# Mutating a minibinder against allophanate hydrolase subunit 1

The target was bacterial allophanate hydrolase subunit 1.

Target sequence: MADWVALGDRAIRFARPARSARTIVHAVRAWPGVVDVVVARGEVAAYFAAEPHVDPAWIAALATAPDAPEPGRDIALPAAYHGPDLAEVAAALGLAVDEVCALHAGATYTVETMGFSPGFAYLSGLPAALELPRRTTPRTRVPAGSIAIAGSQTGVYPFDSPGGWHLIGSVVGIKMFGPDGSLLQLGDRVRFVP

Starting minibinder sequence: GIDWEEFFEELRERLKDLDDDELKRILSNDVLNKLDLDDFRDFMEAIYGEEALEYFDDEKLERKGRRFLFEFLVSVIKEGEPPF

The predicted pose of the binder on its target:
Amino acid sequence: MADWVALGDRAIRFARPARSARTIVHAVRAWPGVVDVVVARGEVAAYFAAEPHVDPAWIAALATAPDAPEPGRDIALPAAYHGPDLAEVAAALGLAVDEVCALHAGATYTVETMGFSPGFAYLSGLPAALELPRRTTPRTRVPAGSIAIAGSQTGVYPFDSPGGWHLIGSVVGIKMFGPDGSLLQLGDRVRFVP
Amino acid sequence: GIDWEEFFEELRERLKDLDDDELKRILSNDVLNKLDLDDFRDFMEAIYGEEALEYFDDEKLERKGRRFLFEFLVSVIKEGEPPF
Repeated sequence: MADWVALGDRAIRFARPARSARTIVHAVRAWPGVVDVVVARGEVAAYFAAEPHVDPAWIAALATAPDAPEPGRDIALPAAYHGPDLAEVAAALGLAVDEVCALHAGATYTVETMGFSPGFAYLSGLPAALELPRRTTPRTRVPAGSIAIAGSQTGVYPFDSPGGWHLIGSVVGIKMFGPDGSLLQLGDRVRFVP
Repeated sequence: GIDWEEFFEELRERLKDLDDDELKRILSNDVLNKLDLDDFRDFMEAIYGEEALEYFDDEKLERKGRRFLFEFLVSVIKEGEPPF
């Protein structure tokens, strides 16, 4: 039986089962009263409209939940690769700047996690050649639209905000977060188009 | 409202040495449950600026504010920096 703990008065958290984020979200969204789900590397949080009433069998069932239905949308993000950290990233990785850009733009990413940061979609699929630890000193303000990498992930800052990821470019002519919420959704497949 | 810089520093000094499970339990049960909607609005403004508040009505802040602040606090307390 998987255990869970309270997260405030309207949510729970529990250990992440060895399933894809899409499958976990699909299954957890079906639980009575759930209004939002966040899947992190090692944990899941389920948010409820009111005080949670959780059946422990729901968590146990996630290990064998059916795979989520057909994947989400294919999203192309116009990109300009001229971020302030691009040259430094290339040097640290032993790559030419054009190689960094080609590797990043050449991959197809998946939105693995939403909701740990407002509007920030964590994209999985970063080529291993591009892996770097986050910056030692975070910036106090990263411009909205900045394309960034850290560890095995990439993402786009939806607002001006503090941030510790390496800035390699910016999206062009689009807003990542607007009146209707986040442009990207969990399960979207994302490509950056220079 | 809350002086968020002073609030974060005080929490970090008191909580940085706890293991992850105890830290998360204290944050969720003893800290975040005592904050109201204005507190979460102040947090969002401090981190993302006034313009971001255009996109987060009171319902969204009440529903998601604890989650955002929780993850931010865990990262700041354990690692001294935001999660992004």

Every structure and every effect on binding described here was predicted by computation, not measured.

## F56W

In silico, F56W lowered affinity for the target. The mutation replaced a phenylalanine in a binder loop with the larger tryptophan. Neither the starting binder nor the mutant could be placed reliably on the target, so there were no trustworthy contacts to explain the loss. The starting binder remained the parent sequence, the best design so far and the one on which the next mutant was built.

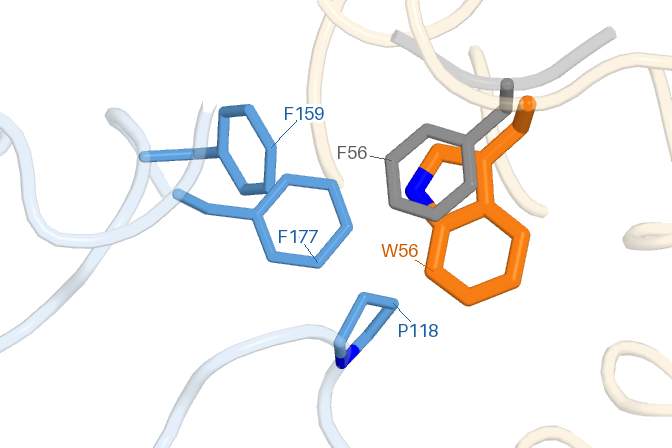
F56W near target P118, F159 and F177, with the old side chain in gray, the new one in orange and the target's residues in blue. Throughout, dashed lines are the polar contacts of just the one model drawn; the text counts only contacts that most of the models share.

## F70Y

The predicted effect of F70Y on affinity was negligible. Tyrosine added a hydroxyl to an aromatic ring in the binder's fifth helix, offering a possible hydrogen bond with little change in shape. The binding position was uncertain both before and after, and F70 was kept.

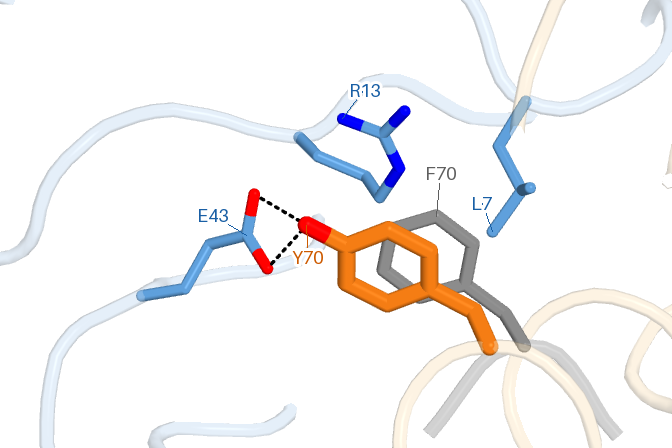
F70Y beside target L7, R13 and E43.

## A52W

Carrying A52W, the binder was predicted to bind worse than the parent sequence. A methyl group in its fourth helix became the bulkiest of the side chains. Tryptophan may have needed more room than was available, but neither version docked convincingly, so no clash could be identified. The mutation was dropped.

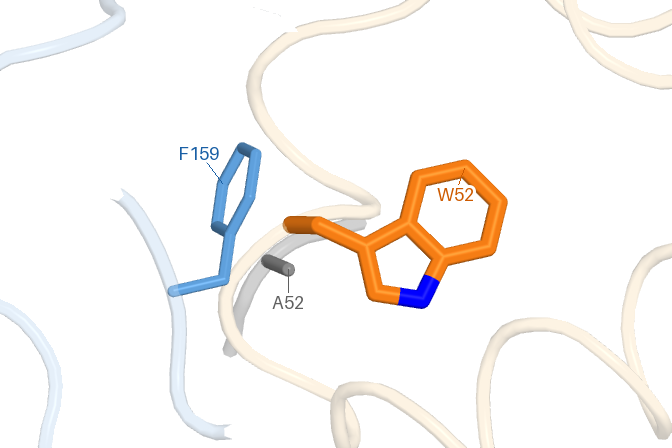
A52W near target F159.

## A52F

For A52F, the computed change in binding was close to none. The way the binder met the target again remained unresolved. Since phenylalanine was tolerated where tryptophan was not, position 52 seemed able to take some extra bulk without profiting from it. Alanine stayed.

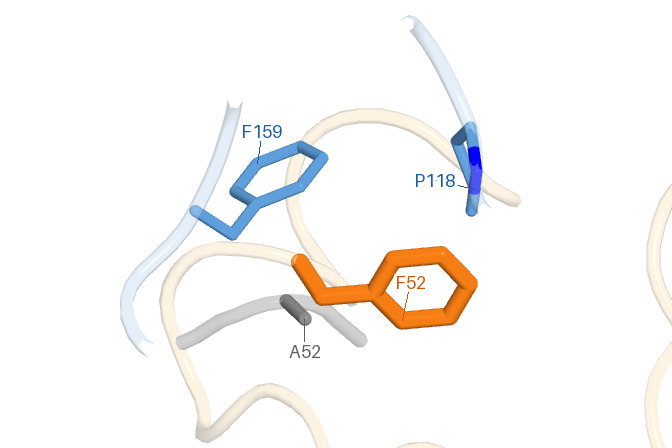
A52F with target P118 and F159.

## E62H

With E62H, predicted binding held steady. Histidine removed a negative charge from the binder's fifth helix and put a mostly neutral ring in its place. No dependable binding arrangement emerged for either residue, and the parent sequence was unchanged.

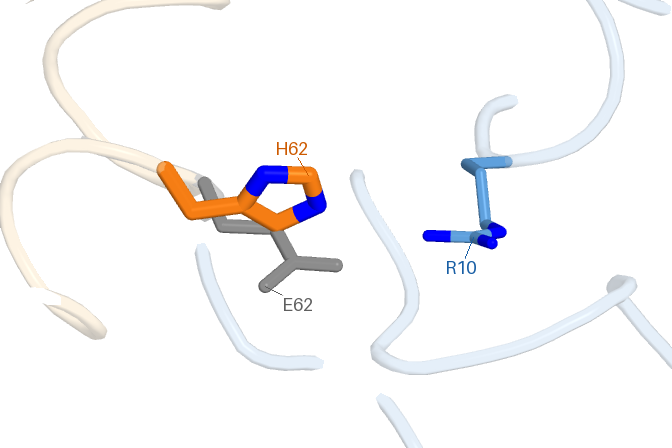
E62H near target R10.

## E71L

In silico, E71L weakened affinity for the target. It exchanged a charged side chain in the binder's fifth helix for a branched, hydrophobic one. Such swaps can help where a residue becomes buried, but with neither complex well defined, the reason for the decline was unknown. E71 was retained.

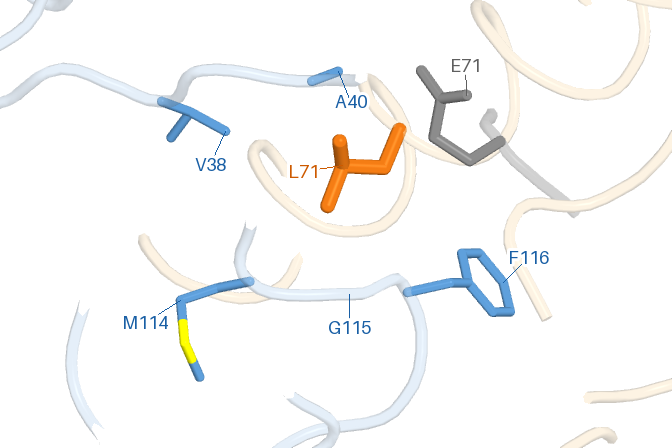
E71L among target V38, A40, M114, G115 and F116.

## A46V

The effect of A46V on computed affinity was beneficial. The parent sequence had no reliable placement on the target, and in the mutant the new valine, in the binder's third helix, made no consistent contact with it. The benefit was therefore probably indirect. Valine's extra methyl groups may have improved packing within the binder and steadied the surface it presented. A46V became part of the parent sequence.

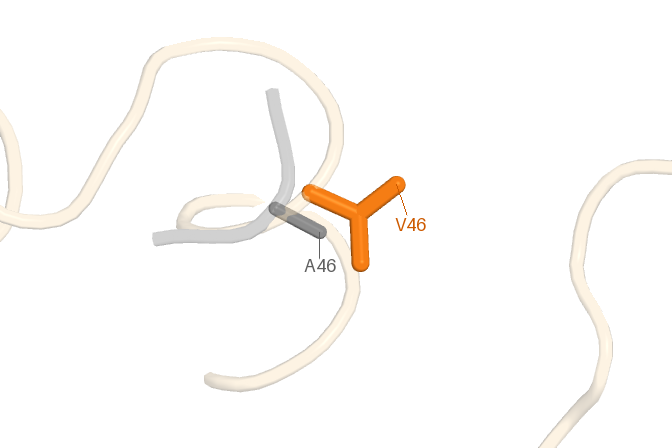
A46V, with no target residue close enough to be drawn.

## F70Y with V46 in place

Carrying F70Y, the binder was now expected to bind less well than the parent sequence. Binder F70 had rested against target R13, whereas the tyrosine mutant could no longer be positioned with confidence.

The same mutation had been neutral in the starting binder, which may have had no settled interface to disturb. Once there was one, the hydroxyl may have been awkward to accommodate. A mutation's effect could evidently depend on the sequence around it. F70 stayed.

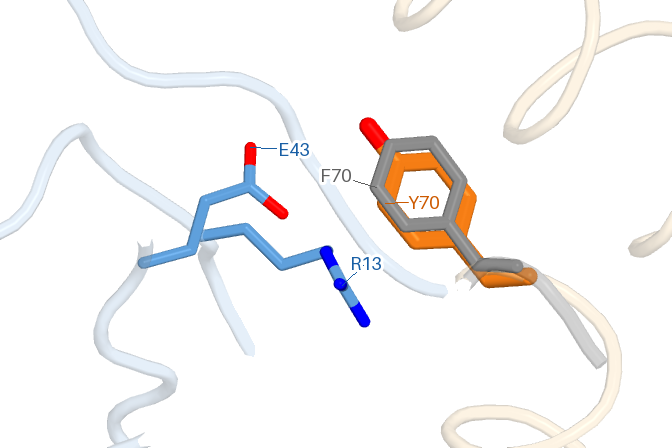
F70Y next to target R13 and E43.

## D21E

The modelled change in binding for D21E was minimal. Binder D21, in the second helix, had no lasting contact with the target. Glutamate carried the same charge on a side chain one carbon longer and just grazed target R13. That glancing touch apparently added little, and the mutation was not adopted.

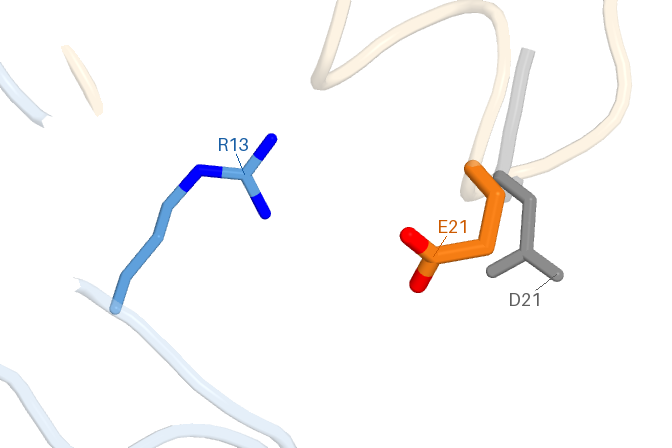
D21E near target R13.

## E81Q

With E81Q, predicted binding improved. In the loop at the binder's C-terminus, E81 had lain against target R134 and formed a salt bridge with it. Glutamine gave up that bridge but still packed against R134, reached target P138 as well, and made a hydrogen bond to the backbone of target R135. Meanwhile, binder E79 formed its own salt bridge with R134.

The charge pairing had thus passed to a neighbor. Glutamine's amide can donate a hydrogen bond, as a charged glutamate cannot, and this may have suited the exposed backbone of the target loop. The gain plausibly came from adding that bond while the arginine still had a partner. E81Q was carried forward.

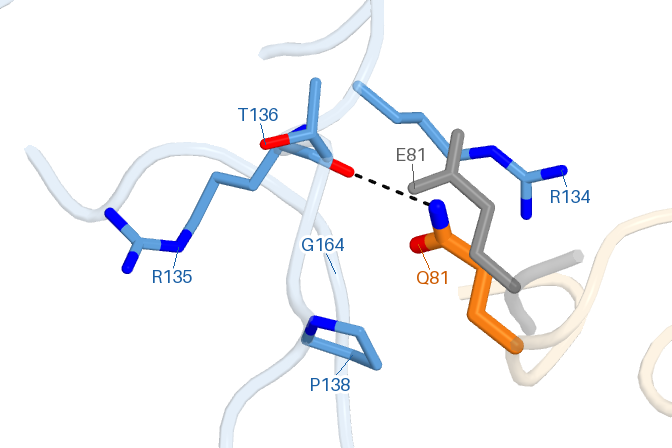
E81Q with target R134, R135, T136, P138 and G164.

## F68L

In silico, F68L reduced affinity for the target. From the binder's fifth helix, F68 had packed against the target loop formed by F116, S117 and P118. Leucine still touched F116 and P118 but lost S117. Binder R63 picked up a contact with target V35, which evidently did not compensate.

Flat aromatic rings tend to sit well against proline and along stretches of backbone. The smaller, branched leucine probably covered this loop less fully, despite being hydrophobic too. The mutation was discarded.

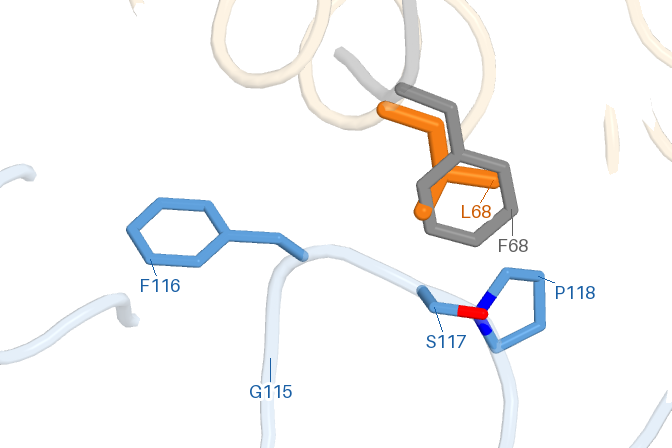
F68L beside target G115, F116, S117 and P118.

## F68Y

The predicted effect of F68Y on affinity was strongly beneficial. Tyrosine kept the ring's contacts with target F116, S117 and P118. Elsewhere, binder P82 came to rest on target P138, and binder R63 on target V35, although the latter contact had also appeared in the weaker leucine mutant.

Together, the mutants at position 68 suggested that this loop favored an aromatic ring. The contacts did not fully explain why tyrosine did so much better than phenylalanine, since its hydroxyl showed no hydrogen bond to the target. It may have helped the binder seat itself more closely. F68Y joined the parent sequence.

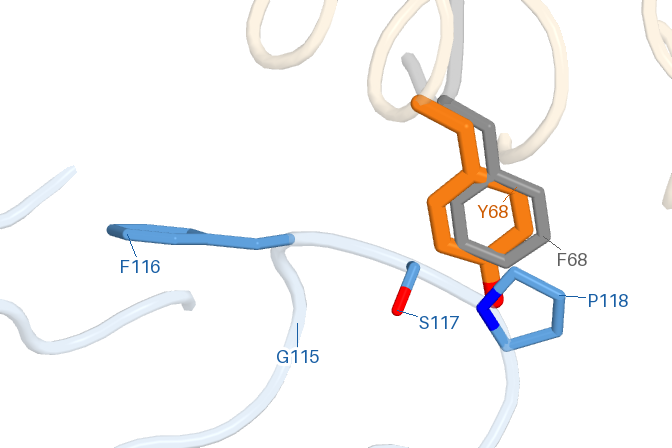
F68Y beside target G115, F116, S117 and P118.

## E5D

Carrying E5D, the binder was predicted to bind much like the parent sequence. Position 5, in its first helix, did not engage the target as either glutamate or aspartate. Shortening a side chain away from the interface while keeping its charge presumably changed little that the target could sense. E5 was left in place.

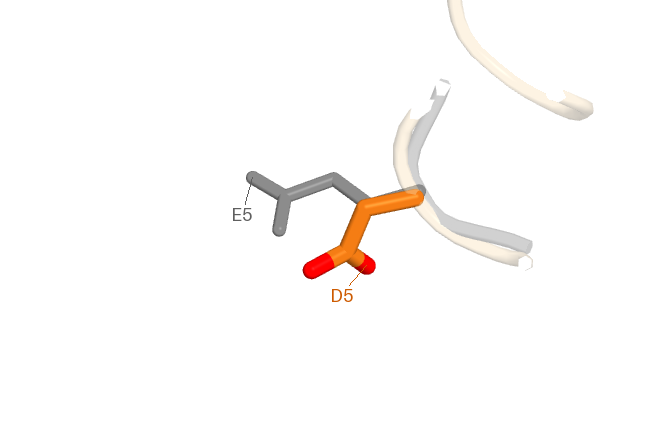
E5D, with no target residue near enough to be drawn.

## E51L

The computed change in binding for E51L was a large decrease. Binder E51, in the fourth helix, had formed a salt bridge with target K175. Leucine could not pair with the lysine and found no stable contact of its own. Nearby, binder Y48 lost its packing against target S117.

Unlike the salt bridge given up in E81Q, this one was not taken over by a neighbor. The size of the loss suggested that it helped anchor this part of the binder, holding adjacent residues against the target too. E51 was kept.

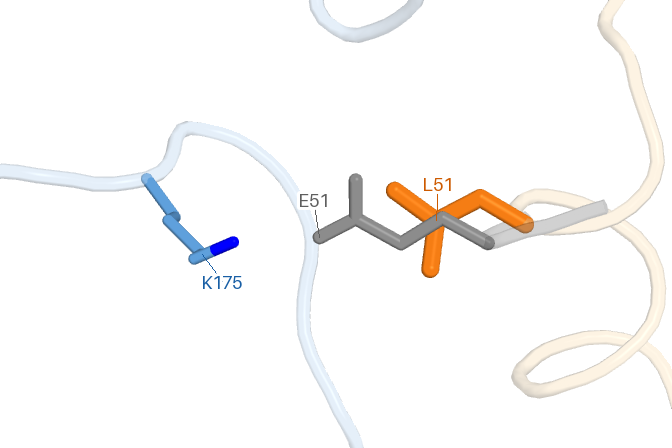
E51L near target K175.

## E71F

With E71F, the binding prediction improved. Binder E71 had packed against target F116, which placed a carboxylate near a nonpolar ring. Phenylalanine preserved that contact and extended to target V38. The contact between binder R63 and target V35 disappeared, so it was apparently dispensable.

An aromatic ring was a reasonable match for the hydrophobic patch formed by V38 and F116. Greasiness alone may not have sufficed, because leucine at this position had fared worse than glutamate. That mutant was made in the starting binder, however, so the difference could have reflected either side-chain shape or the surrounding sequence. E71F entered the parent sequence.

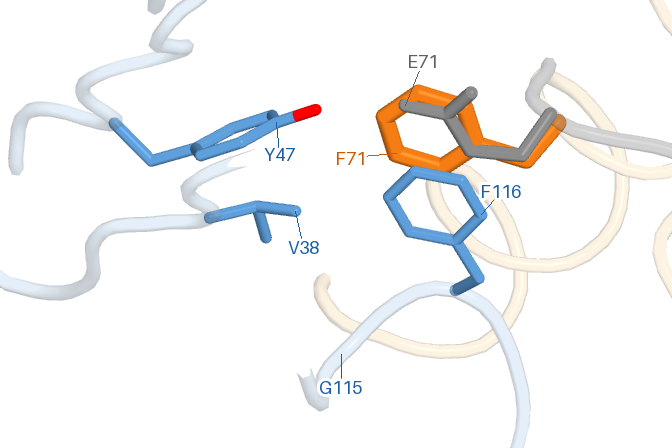
E71F with target V38, Y47, G115 and F116.

## D21E with V46, Y68, F71 and Q81 in place

In silico, D21E left affinity for the target about the same. In this parent sequence, binder D21 formed a salt bridge with target R13. Glutamate maintained the bridge but also brought its negative charge close to target E43. With the attraction already present and a possible repulsion added, the longer side chain seemed to offer no advantage. D21 remained.

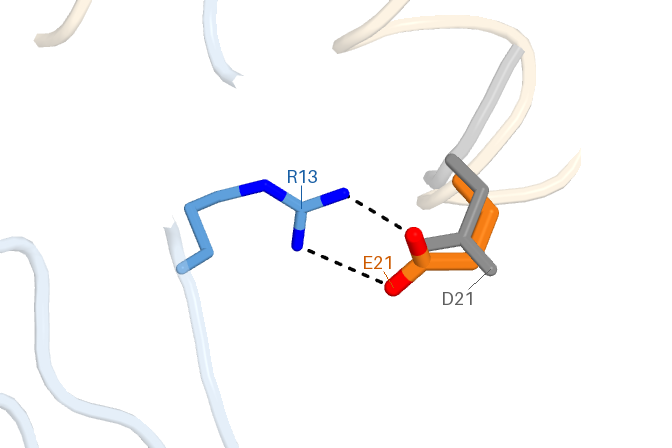
D21E beside target R13.

## F56Y

No appreciable effect on affinity was expected from F56Y. Binder F56 packed against target P118 and F177, and tyrosine did likewise. Binder M44 gained a contact with target P118 while binder Y48 lost one with target F159, changes that may have offset each other.

This nonpolar site appeared to accept either six-membered ring. The earlier decline with tryptophan could have reflected a size limit, though it arose in a binder with no clear placement. F56 was retained.

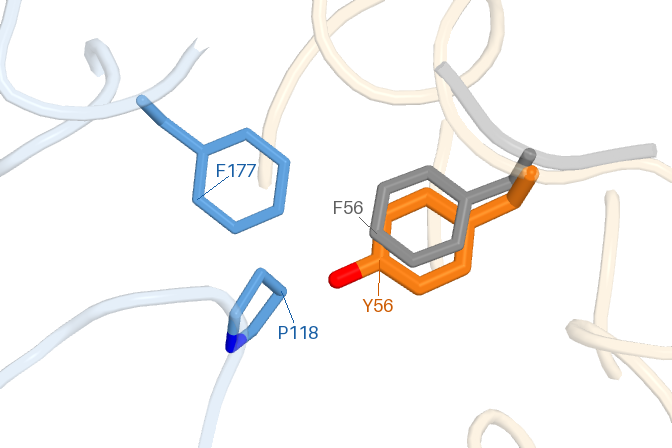
F56Y with target P118 and F177.

## D20E

Carrying D20E, the binder had about the same predicted affinity as the parent sequence. Binder D20, in the second helix, had sat near the like-charged target E43. Glutamate avoided that encounter but made no regular contact with the target. The repulsion had probably been weak, as it often is between charges exposed to water. The mutation was not kept.

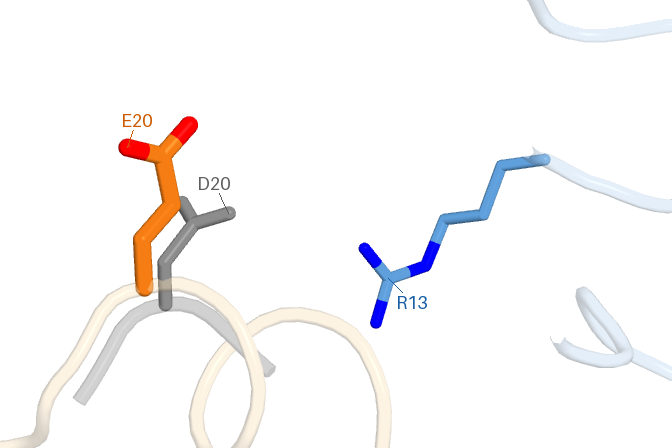
D20E near target R13.

## The resulting binder

The best design combined A46V, F68Y, E71F and E81Q. It was predicted to bind far better than the starting binder, and its interface was modelled with confidence.

Its sequence was: GIDWEEFFEELRERLKDLDDDELKRILSNDVLNKLDLDDFRDFMEVIYGEEALEYFDDEKLERKGRRYLFFFLVSVIKEGQPPF

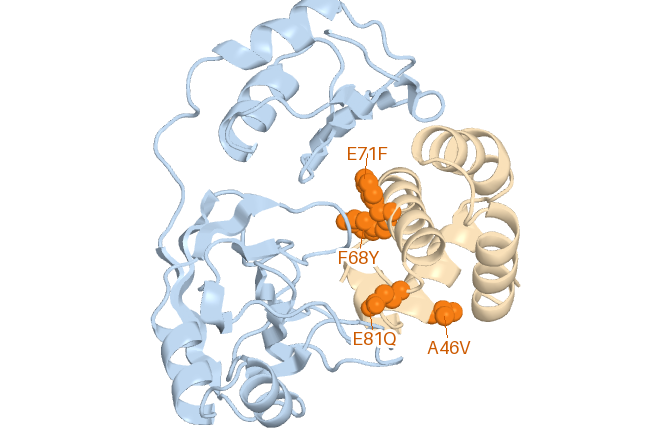
The whole final complex, with the target in pale blue, the binder in pale orange and the side chains that differ from the start as orange spheres.

## What this target wanted from a binder

The predictions favored aromatic side chains around the target loop from F116 to P118. Tyrosine was best at binder position 68, and phenylalanine at 71 covered target V38 and F116. At binder position 56, phenylalanine or tyrosine suited target P118 and F177. Binder Y48, A52 and Y55 extended this surface over target F159, and F84 lay against target S117, F120, Y157 and P162. Of those residues only A52 was mutated, and enlarging it brought no gain.

Polar contacts bordered this core. The strongest case was for glutamate at binder position 51, opposite target K175. A neutral amide was favored at 81, bonding to the backbone of target R135 while binder E79 paired with target R134. Either acid served at binder position 21, facing target R13. Binder K24 paired with target E43, and binder R63 and R67 with target D36, though their importance went untested. Away from the interface, valine was preferred to alanine at binder position 46.

The predictions argued most strongly against replacing the acid at binder position 51 with leucine. They also disfavored leucine at 68 and tyrosine at 70, where phenylalanine ended up against target L7. Tryptophan at 52 or 56 and leucine at 71 were disfavored on weaker evidence, having been tried only before the binder had a defined position on the target.